The binder covered a largely helical surface of its target, an HTH MarR-type domain-containing protein, where methionine, leucine and phenylalanine side chains lay among charged and polar ones. All structures and outcomes here were predicted, with no affinity measurements behind them.

Target sequence: MTERSTPQSLHDLAVREVLEEVRAFTDAIDRMHSDMKGDMEMNATDLAALRMLIMRESRGEVVSPHDLARHLRITTASTTKMLDRLSRAGHLDRRPHPHDGRSRVVVLTDLSRQAFFRNFGHSLAKMRAVADRYSDGELRVIGRFLEELGRAVSSDEPAASSTRRKD

Starting binder: NLFGLNLTGREERRAFERMMEQMERADQIALRRVRRINELIDEYGGGLSEEEKERLKKKYEDIIVYDLIKIANPAFLDFYIELEALN

Computed backbone of the complex, before any changes:
């Protein structure tokens, strides 16, 4: 008999437990983001500069301090302070321009190149190892639950009392 | 081997560029928000000393940087998943 095999109080307990784990996961993700921010000691301009340098290097392009100032919409003085700070932190170097020895180009260090992906990649590898302990069927159910839960908490999700359009 | 990655294929490089473009868009939004808040503090903070204004500017920039980090993680996750699918 279905009534004896699935009491409501056991289901309510299971629901509560899974929602408590959702909260715990959210807290863990927030701690990860806080740790990343604290470890970087970078402002918004610093992050944008490094990402511009990563993109330009991937396309084989050189970057001058003037290019950075223009892209970031900051003054020459602010650019110099930023470059000094990031250079002291080991993220970039300034080198002579290949065709004009009086001008400088800005390049990423090997430390910065290696660090960009390593920090995120390490976290994702840990998550992959956790996922690998589950069956394909279990992962499909977990994925569906997370997708549906995410949609339910969206501000775009219709409220139960809003099923009719007003004229 | 770019940034410790084997981006030798055209599809791997496209995935990398999509991730970076998403991050650059987020960066531009964050920079505009920082600039806007700094302007408002300068315009409407007339009762504050310069030191108080600078503390307030740093406080709000720290919040914006935290938000920027939260936006960057999904872009990197999408890239990682895409790269795994190409192996």
């Amino acid at each position: 008999m279905t009534e004896r095999s699935t009491p409501q109080s056991l289901h309510d307990l299971a629901v509560r437990e899974v929602l408590e784990e959702v909260r715990a996961f959210t807290d863990a993700i927030d701690r990860m983001h806080s740790d990343m921010k604290g470890d970087m000691e970078m402002n918004a301009t610093d992050l944008a500069a490094l990402r511009m340098l990563i993109m330009r290097e991937s396309r084989g392009e050189v970057v001058s301090p003037h290019d950075l100032a223009r892209h970031l919409r900051i003054t020459t003085a602010s650019t110099t302070k930023m470059l000094d700070r990031l250079s002291r932190a080991g993220h970039l170097d300034r080198r002579p321009h290949p065709h004009d020895g009086r001008s400088r180009v800005v390049v990423l260090t090997d430390l910065s190149r290696q660090a960009f992906f390593r920090n995120f990649g390490h976290s994702l590898a840990k998550m992959r190892a956790v996922a690998d302990r589950y069956s394909d069927g279990e992962l499909r159910v977990i994925g569906r639950f997370l997708e549906e839960l995410g949609r339910a908490v969206s501000s775009d999700e219709p409220a139960a009392s809003s099923t009719r359009r007003k004229d | 081997n770019l940034f410790g990655l084997n981006l030798t294929g055209r599809e791997e490089r496209r995935a990398f560029e999509r991730m970076m473009e998403q991050m650059e868009r987020a960066d531009q939004i964050a920079l505009r928000r920082v600039r806007r808040i700094n302007e408002l503090i300068d315009e409407y903070g007339g009762g504050l000393s310069e030191e108080e204004k600078e503390r307030l500017k740093k406080k709000y920039e720290d919040i914006i940087v935290y938000d920027l980090i939260k936006i960057a993680n999904p872009a990197f996750l999408d890239f990682y998943i895409e790269l795994e699918a190409l192996n």

The 87-residue minibinder met this surface with an N-terminal loop and two helices. Each mutant was built on the best design so far and compared with it. Substituted residues always belong to the binder, and their contact partners to the target.

## Mutant 1: F76W and F79I

In the second helix, Phe76 lay against the target's Phe116, Phe117 and Phe120, while Phe79 had no lasting contact. The mutant ranked lower and was dropped. Trp76 kept only Phe120, Ile79 found no partner, and the binder's loop lost contacts. The larger indole may have fitted this aromatic patch poorly.

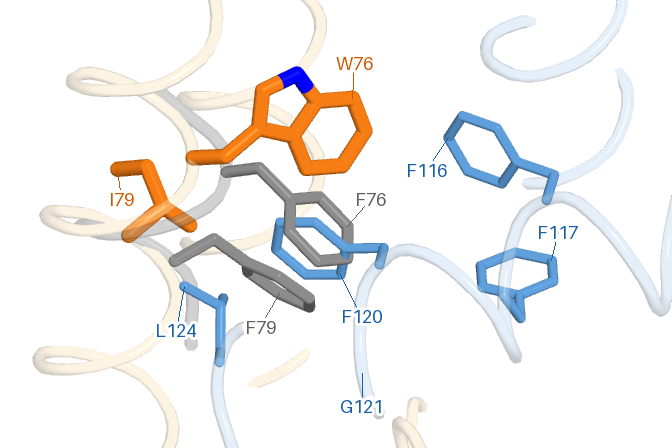
F76W and F79I near target Phe116, Phe117 and Phe120, with old side chains gray, new ones orange and target residues blue. The close-ups each come from a single predicted structure, whose polar contacts are dashed; the text follows the consensus of the predictions, so the two can differ.

## Mutant 2: E61A and F76K

Glu61 touched Asn43 and hydrogen-bonded to the Ala44 backbone, and Phe76 occupied the aromatic patch. The pair was computed to be strongly unfavorable and was discarded. No reliable binding arrangement emerged. Losing a hydrogen bond and placing a charge among phenylalanines could both have contributed.

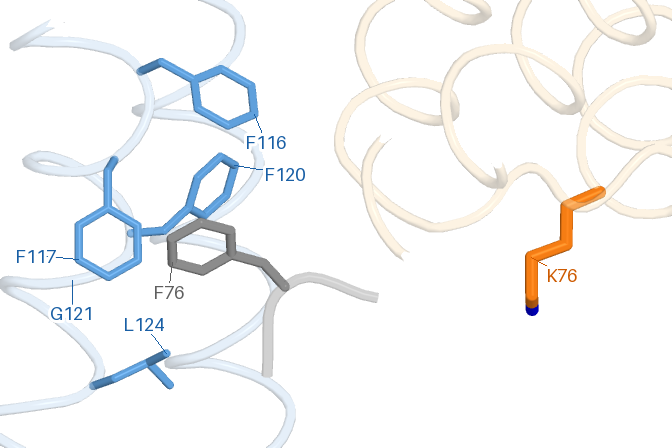
F76K laid onto the earlier design's pose, beside target Phe116, Phe117 and Phe120.

## Mutant 3: E61D and N73F

Glu61 engaged Asn43 and Ala44, while Asn73 hydrogen-bonded to His33 and touched Phe120. These substitutions were expected to enhance affinity, and both were carried forward. Asp61 preserved the glutamate's contacts, and Phe73 settled among Met32, Phe120, Leu124 and Met127. Filling that hydrophobic pocket plausibly outweighed the lost hydrogen bond, although neither substitution was tested alone.

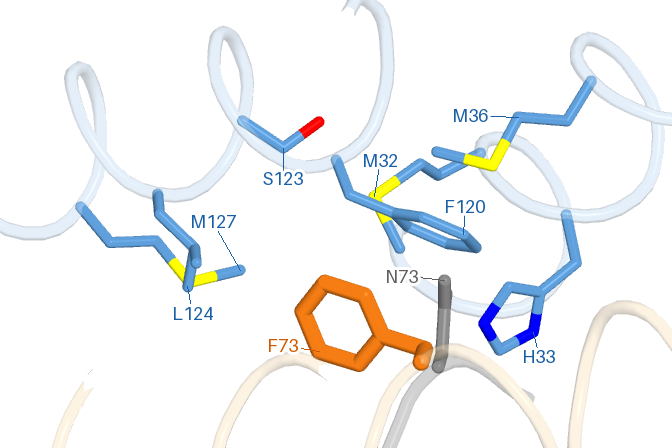
N73F among target Met32, His33, Phe120, Leu124 and Met127.

## Mutant 4: F16E and K70Y

Phe16, in the first helix, rested on Ile54, Ser58 and Phe117; Lys70 touched His33. The modelled interface deteriorated sharply, and neither change was kept. Tyr70 still met His33, but Glu16 had no steady partner, and binder Leu5 and Met19 lost Phe117. A carboxylate probably disrupted this mostly nonpolar cluster.

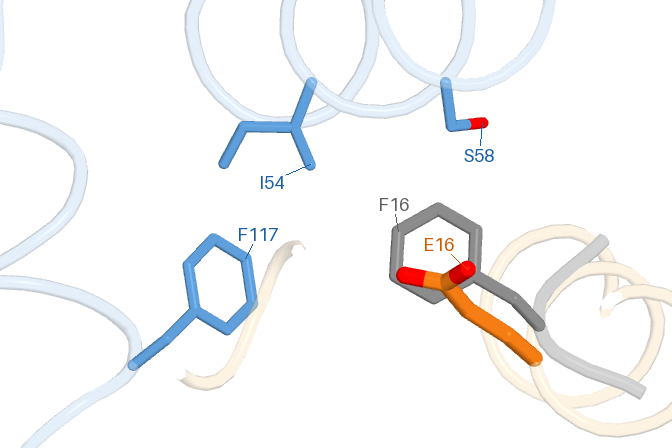
F16E beside target Ile54, Ser58 and Phe117.

## Mutant 5: P74A and F76Y

Pro74 had no steady partner, and Phe76 now contacted Phe117, Phe120 and Leu124. Expected to be a stronger binder, this mutant became the best design so far. Tyr76 kept those neighbors and added Gly121, while binder Phe73 gained Ser123. Ala74 made no lasting contact, but replacing a proline may have steadied the helix bearing both rings.

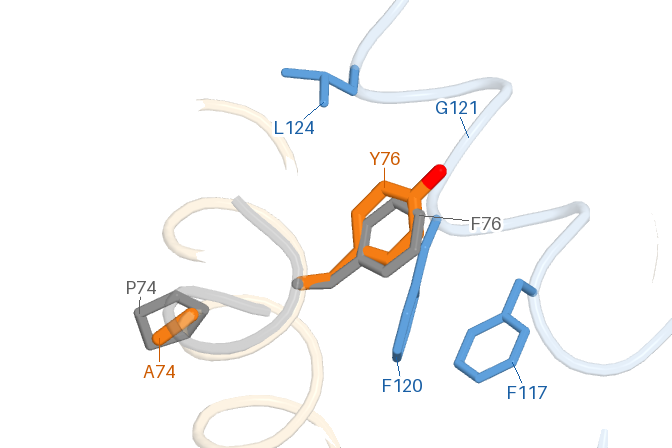
F76Y and P74A with target Phe117, Phe120, Gly121 and Leu124.

## Mutant 6: D61S and A72Y

Asp61 engaged Asn43 and the Ala44 backbone, and Ala72 touched Phe120. Predicted affinity hardly moved, so the pair was left behind. Tyr72 reached Leu47, Arg51, Phe116 and Phe120, whereas Ser61 lost the hydrogen bond and only grazed Asn43. A gain and a loss may have cancelled.

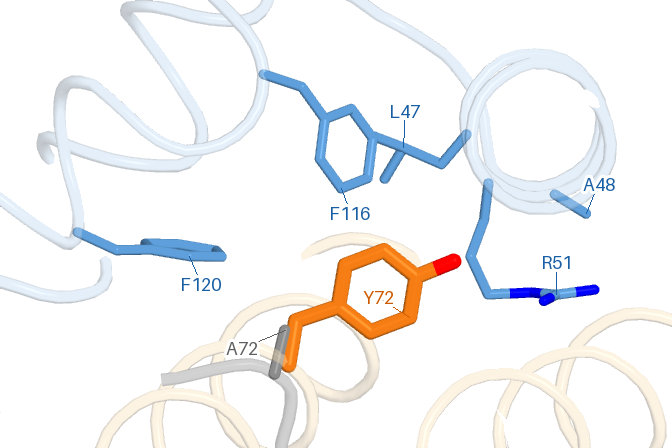
A72Y among target Leu47, Arg51, Phe116 and Phe120.

## Mutant 7: D27E and Y80F

Asp27 touched Ala48 and formed a salt bridge with Arg51; Tyr80 lay on Leu124 and hydrogen-bonded to Arg128. The mutant ranked about level and was not adopted. Glu27 preserved the salt bridge and Phe80 stayed on Leu124, suggesting that the charge and the ring mattered more than exact length or the hydroxyl.

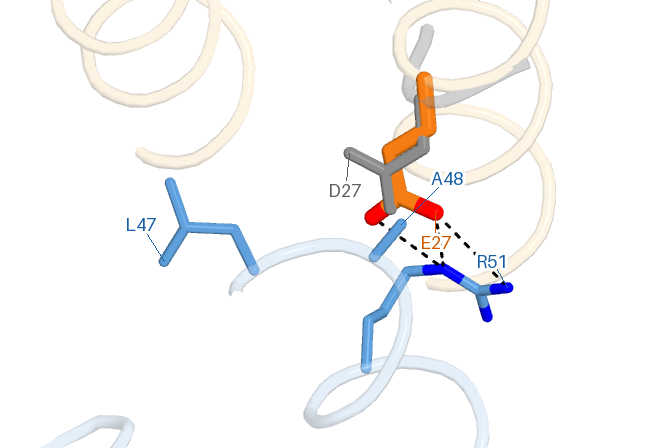
D27E beside target Leu47, Ala48 and Arg51.

## Mutant 8: K70Y and F73Y

Lys70 touched His33, and Phe73 sat among Met32, Met36, Phe120, Ser123 and Met127. The combination was expected to reduce affinity and was dropped. Both tyrosines retained those partners, though binder Tyr66 lost its hydrogen bond to the Asp30 backbone. Burying a hydroxyl in the methionine-rich pocket may have been costly.

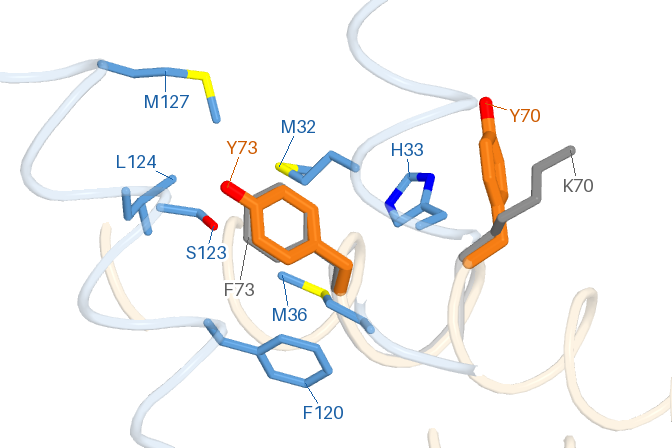
F73Y and K70Y with target Met32, His33, Met36, Phe120 and Met127.

## Mutant 9: L2T and I64L

Leu2 in the loop touched Ser58, and Ile64 just brushed Ala44. The changes were computed to be neutral and were not kept. Neither new residue held a steady contact, so the original contacts probably contributed little.

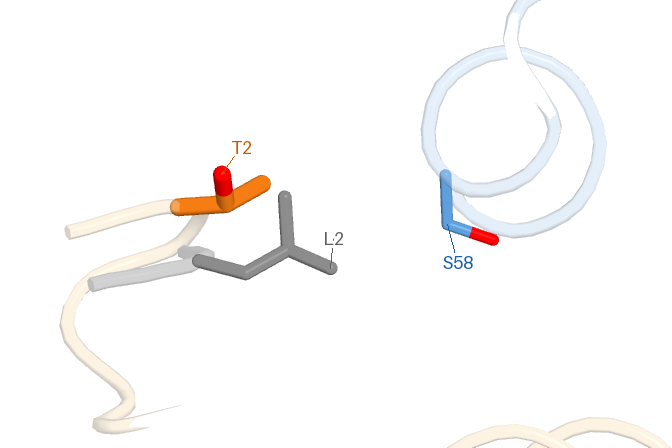
L2T beside target Ser58.

## Mutant 10: I69L and F73Y

Ile69 lay against Met36, Lys37 and Met40, next to the pocket holding Phe73. This mutant ranked lower and was set aside. Both positions kept their partners, so contacts alone did not explain the result. A second setback involving Tyr73 supported the idea that its hydroxyl gave up water without adequate compensation.

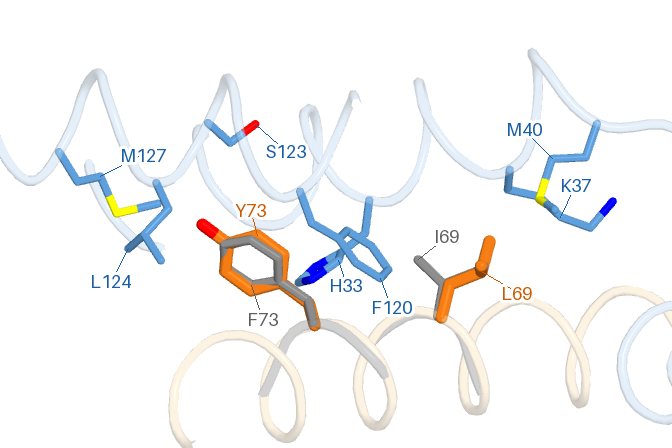
F73Y and I69L with target Lys37, Met40, Phe120 and Met127.

## Mutant 11: M19A and Y76D

Met19 touched Phe117, and Tyr76 spanned Phe117, Phe120, Gly121 and Leu124. The result was expected to be a weaker binder and was discarded. Ala19 lost its contact, Asp76 retained only Phe120, and binder Phe73 lost Met36 and Ser123. Both shorter side chains likely left hydrophobic surface uncovered, with aspartate adding an ill-suited charge.

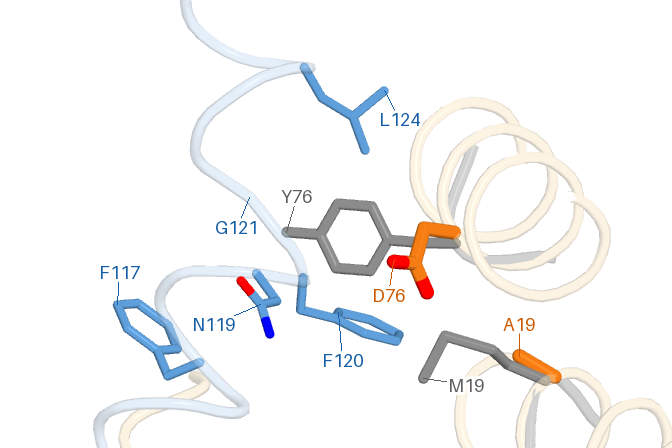
Y76D and M19A near target Phe117, Phe120, Gly121 and Leu124.

## Mutant 12: Y76F and E84F

Tyr76 covered the aromatic patch, and Glu84 formed a salt bridge with Arg128. The ranking was essentially unchanged, and the best design so far stood. Phe76 kept the tyrosine's partners, Phe84 leaned against Arg128, and binder Tyr80 lost its hydrogen bond there. New nonpolar contact may have offset the polar losses.

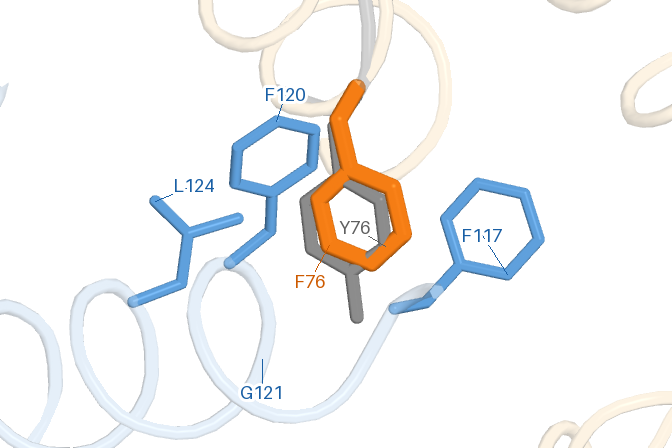
Y76F against target Phe117, Phe120, Gly121 and Leu124.

## Mutant 13: M23D and Y80I

Met23 lay along Arg51, while Tyr80 met Leu124 and Arg128. Little change in affinity was expected, and neither substitution was retained. Asp23 formed a salt bridge with Arg51; Ile80 kept Leu124 without the hydrogen bond. Because binder Asp27 already paired with that arginine, another acid perhaps added little.

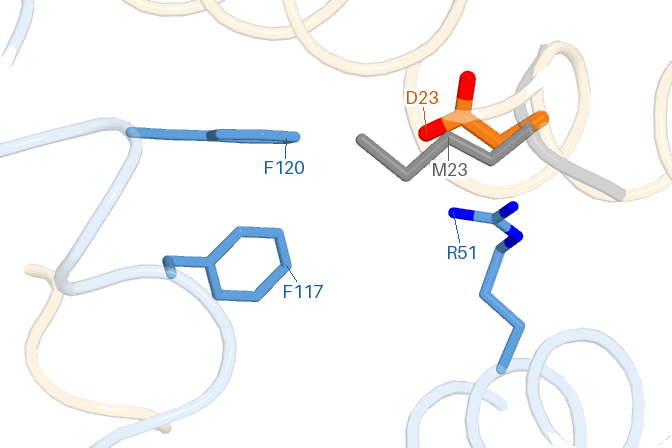
M23D near target Arg51, Phe117 and Phe120.

## Mutant 14: M23K and L31T

Met23 contacted Arg51, and Leu31 covered Ala44, Thr45 and Ala48. The modelled interface deteriorated, so the pair was dropped. Lys23 put a positive charge beside Arg51, and Thr31 only skimmed Ala48. Charge repulsion, lost nonpolar contact or both could have been responsible.

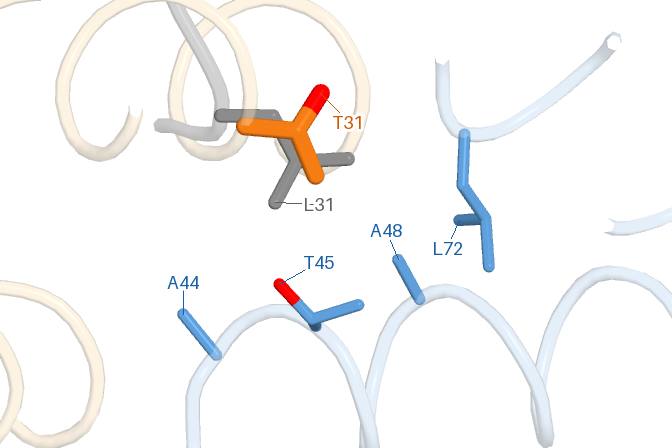
L31T near target Ala44, Thr45 and Ala48.

## Mutant 15: Q28D and R35N

Gln28 hydrogen-bonded to His71, and Arg35 to the Leu72 backbone, close to the target's like-charged Arg73. The mutant ranked about the same and was not adopted. Asp28 formed a salt bridge with Arg73, while Asn35 disengaged. Better charge pairing may have balanced the lost hydrogen bonds, although binder Arg32 now approached Arg73.

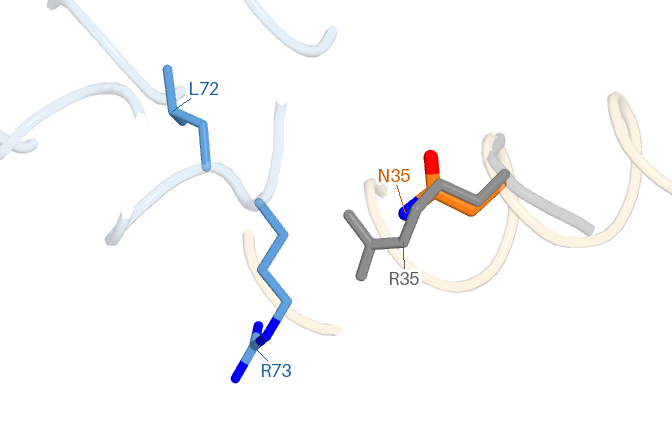
R35N beside target Leu72 and Arg73.

## Mutant 16: Q28R and Y76F

Gln28 bonded to His71, and Tyr76 lay on the aromatic patch. Computed to be neutral, this pair was also left behind. Arg28 had no steady partner, and Phe76 preserved the ring's contacts. With phenylalanine tolerated again, the hydroxyl seemed dispensable, hinting that P74A had contributed to the gain in mutant 5.

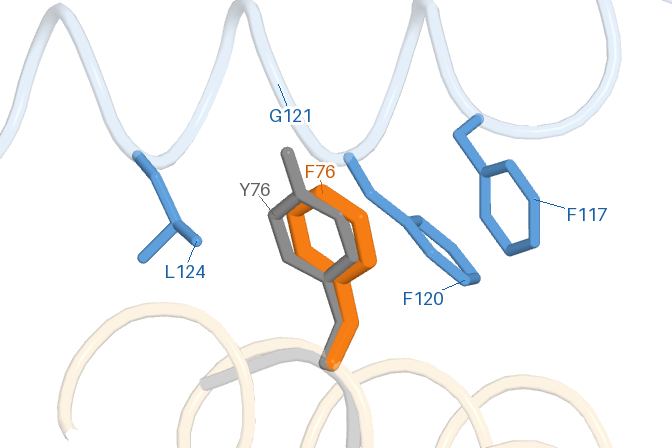
Y76F with target Phe117, Phe120, Gly121 and Leu124.

## Mutant 17: E17R and Y80F

Glu17 lightly touched Met55 and Arg59, and Tyr80 engaged Leu124 and Arg128. Expected affinity stayed much the same, and the changes were not kept. Arg17 only grazed Met55, and Phe80 remained on Leu124. Position 17 was probably too peripheral for its charge to matter much.

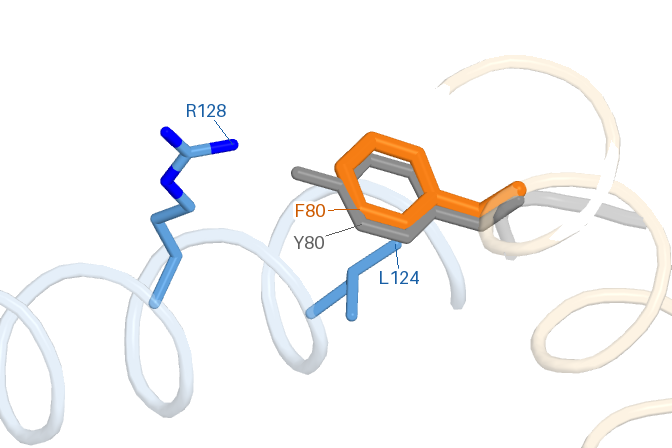
Y80F beside target Leu124 and Arg128.

## What the target wants

The best design overall was mutant 5, carrying E61D, N73F, P74A and F76Y. It ranked far higher than the start, with a confidently predicted interface.

Final binder: NLFGLNLTGREERRAFERMMEQMERADQIALRRVRRINELIDEYGGGLSEEEKERLKKKYDDIIVYDLIKIAFAAYLDFYIELEALN

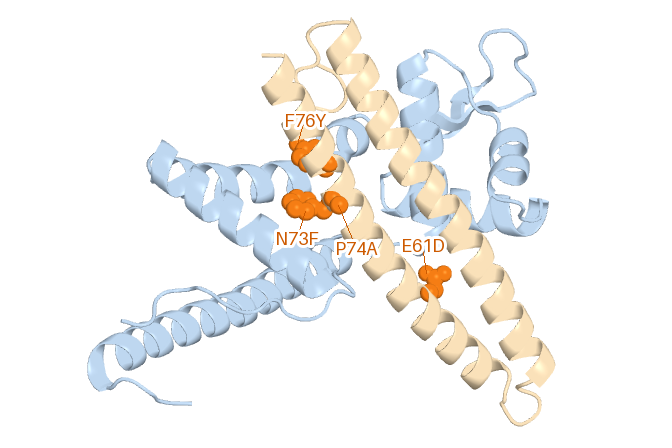
The final complex, with the target pale blue, the binder pale orange and side chains that differ from the start as orange spheres.

The predictions favored hydrophobic coverage at the center of the site, although paired substitutions made each position's role an inference. They favored phenylalanine at binder position 73, in the methionine-rich pocket, and phenylalanine or tyrosine at 76, over target Phe117 and Phe120, with helix-friendly alanine at 74. The better designs also kept binder Phe16 and Met19 against Phe117, and Leu31 over Ala44 and Ala48.

Among polar contacts, they retained an acid at binder position 27 facing target Arg51, and a carboxylate at 61 for the Ala44 backbone, though serine there was tolerated alongside A72Y. Binder positions 2, 17, 28, 35, 64, 80 and 84 accepted the changes tried. The predictions argued against charge at 16 or 76, tryptophan at 76, tyrosine at 73, and lysine at 23 combined with a smaller, polar residue at 31.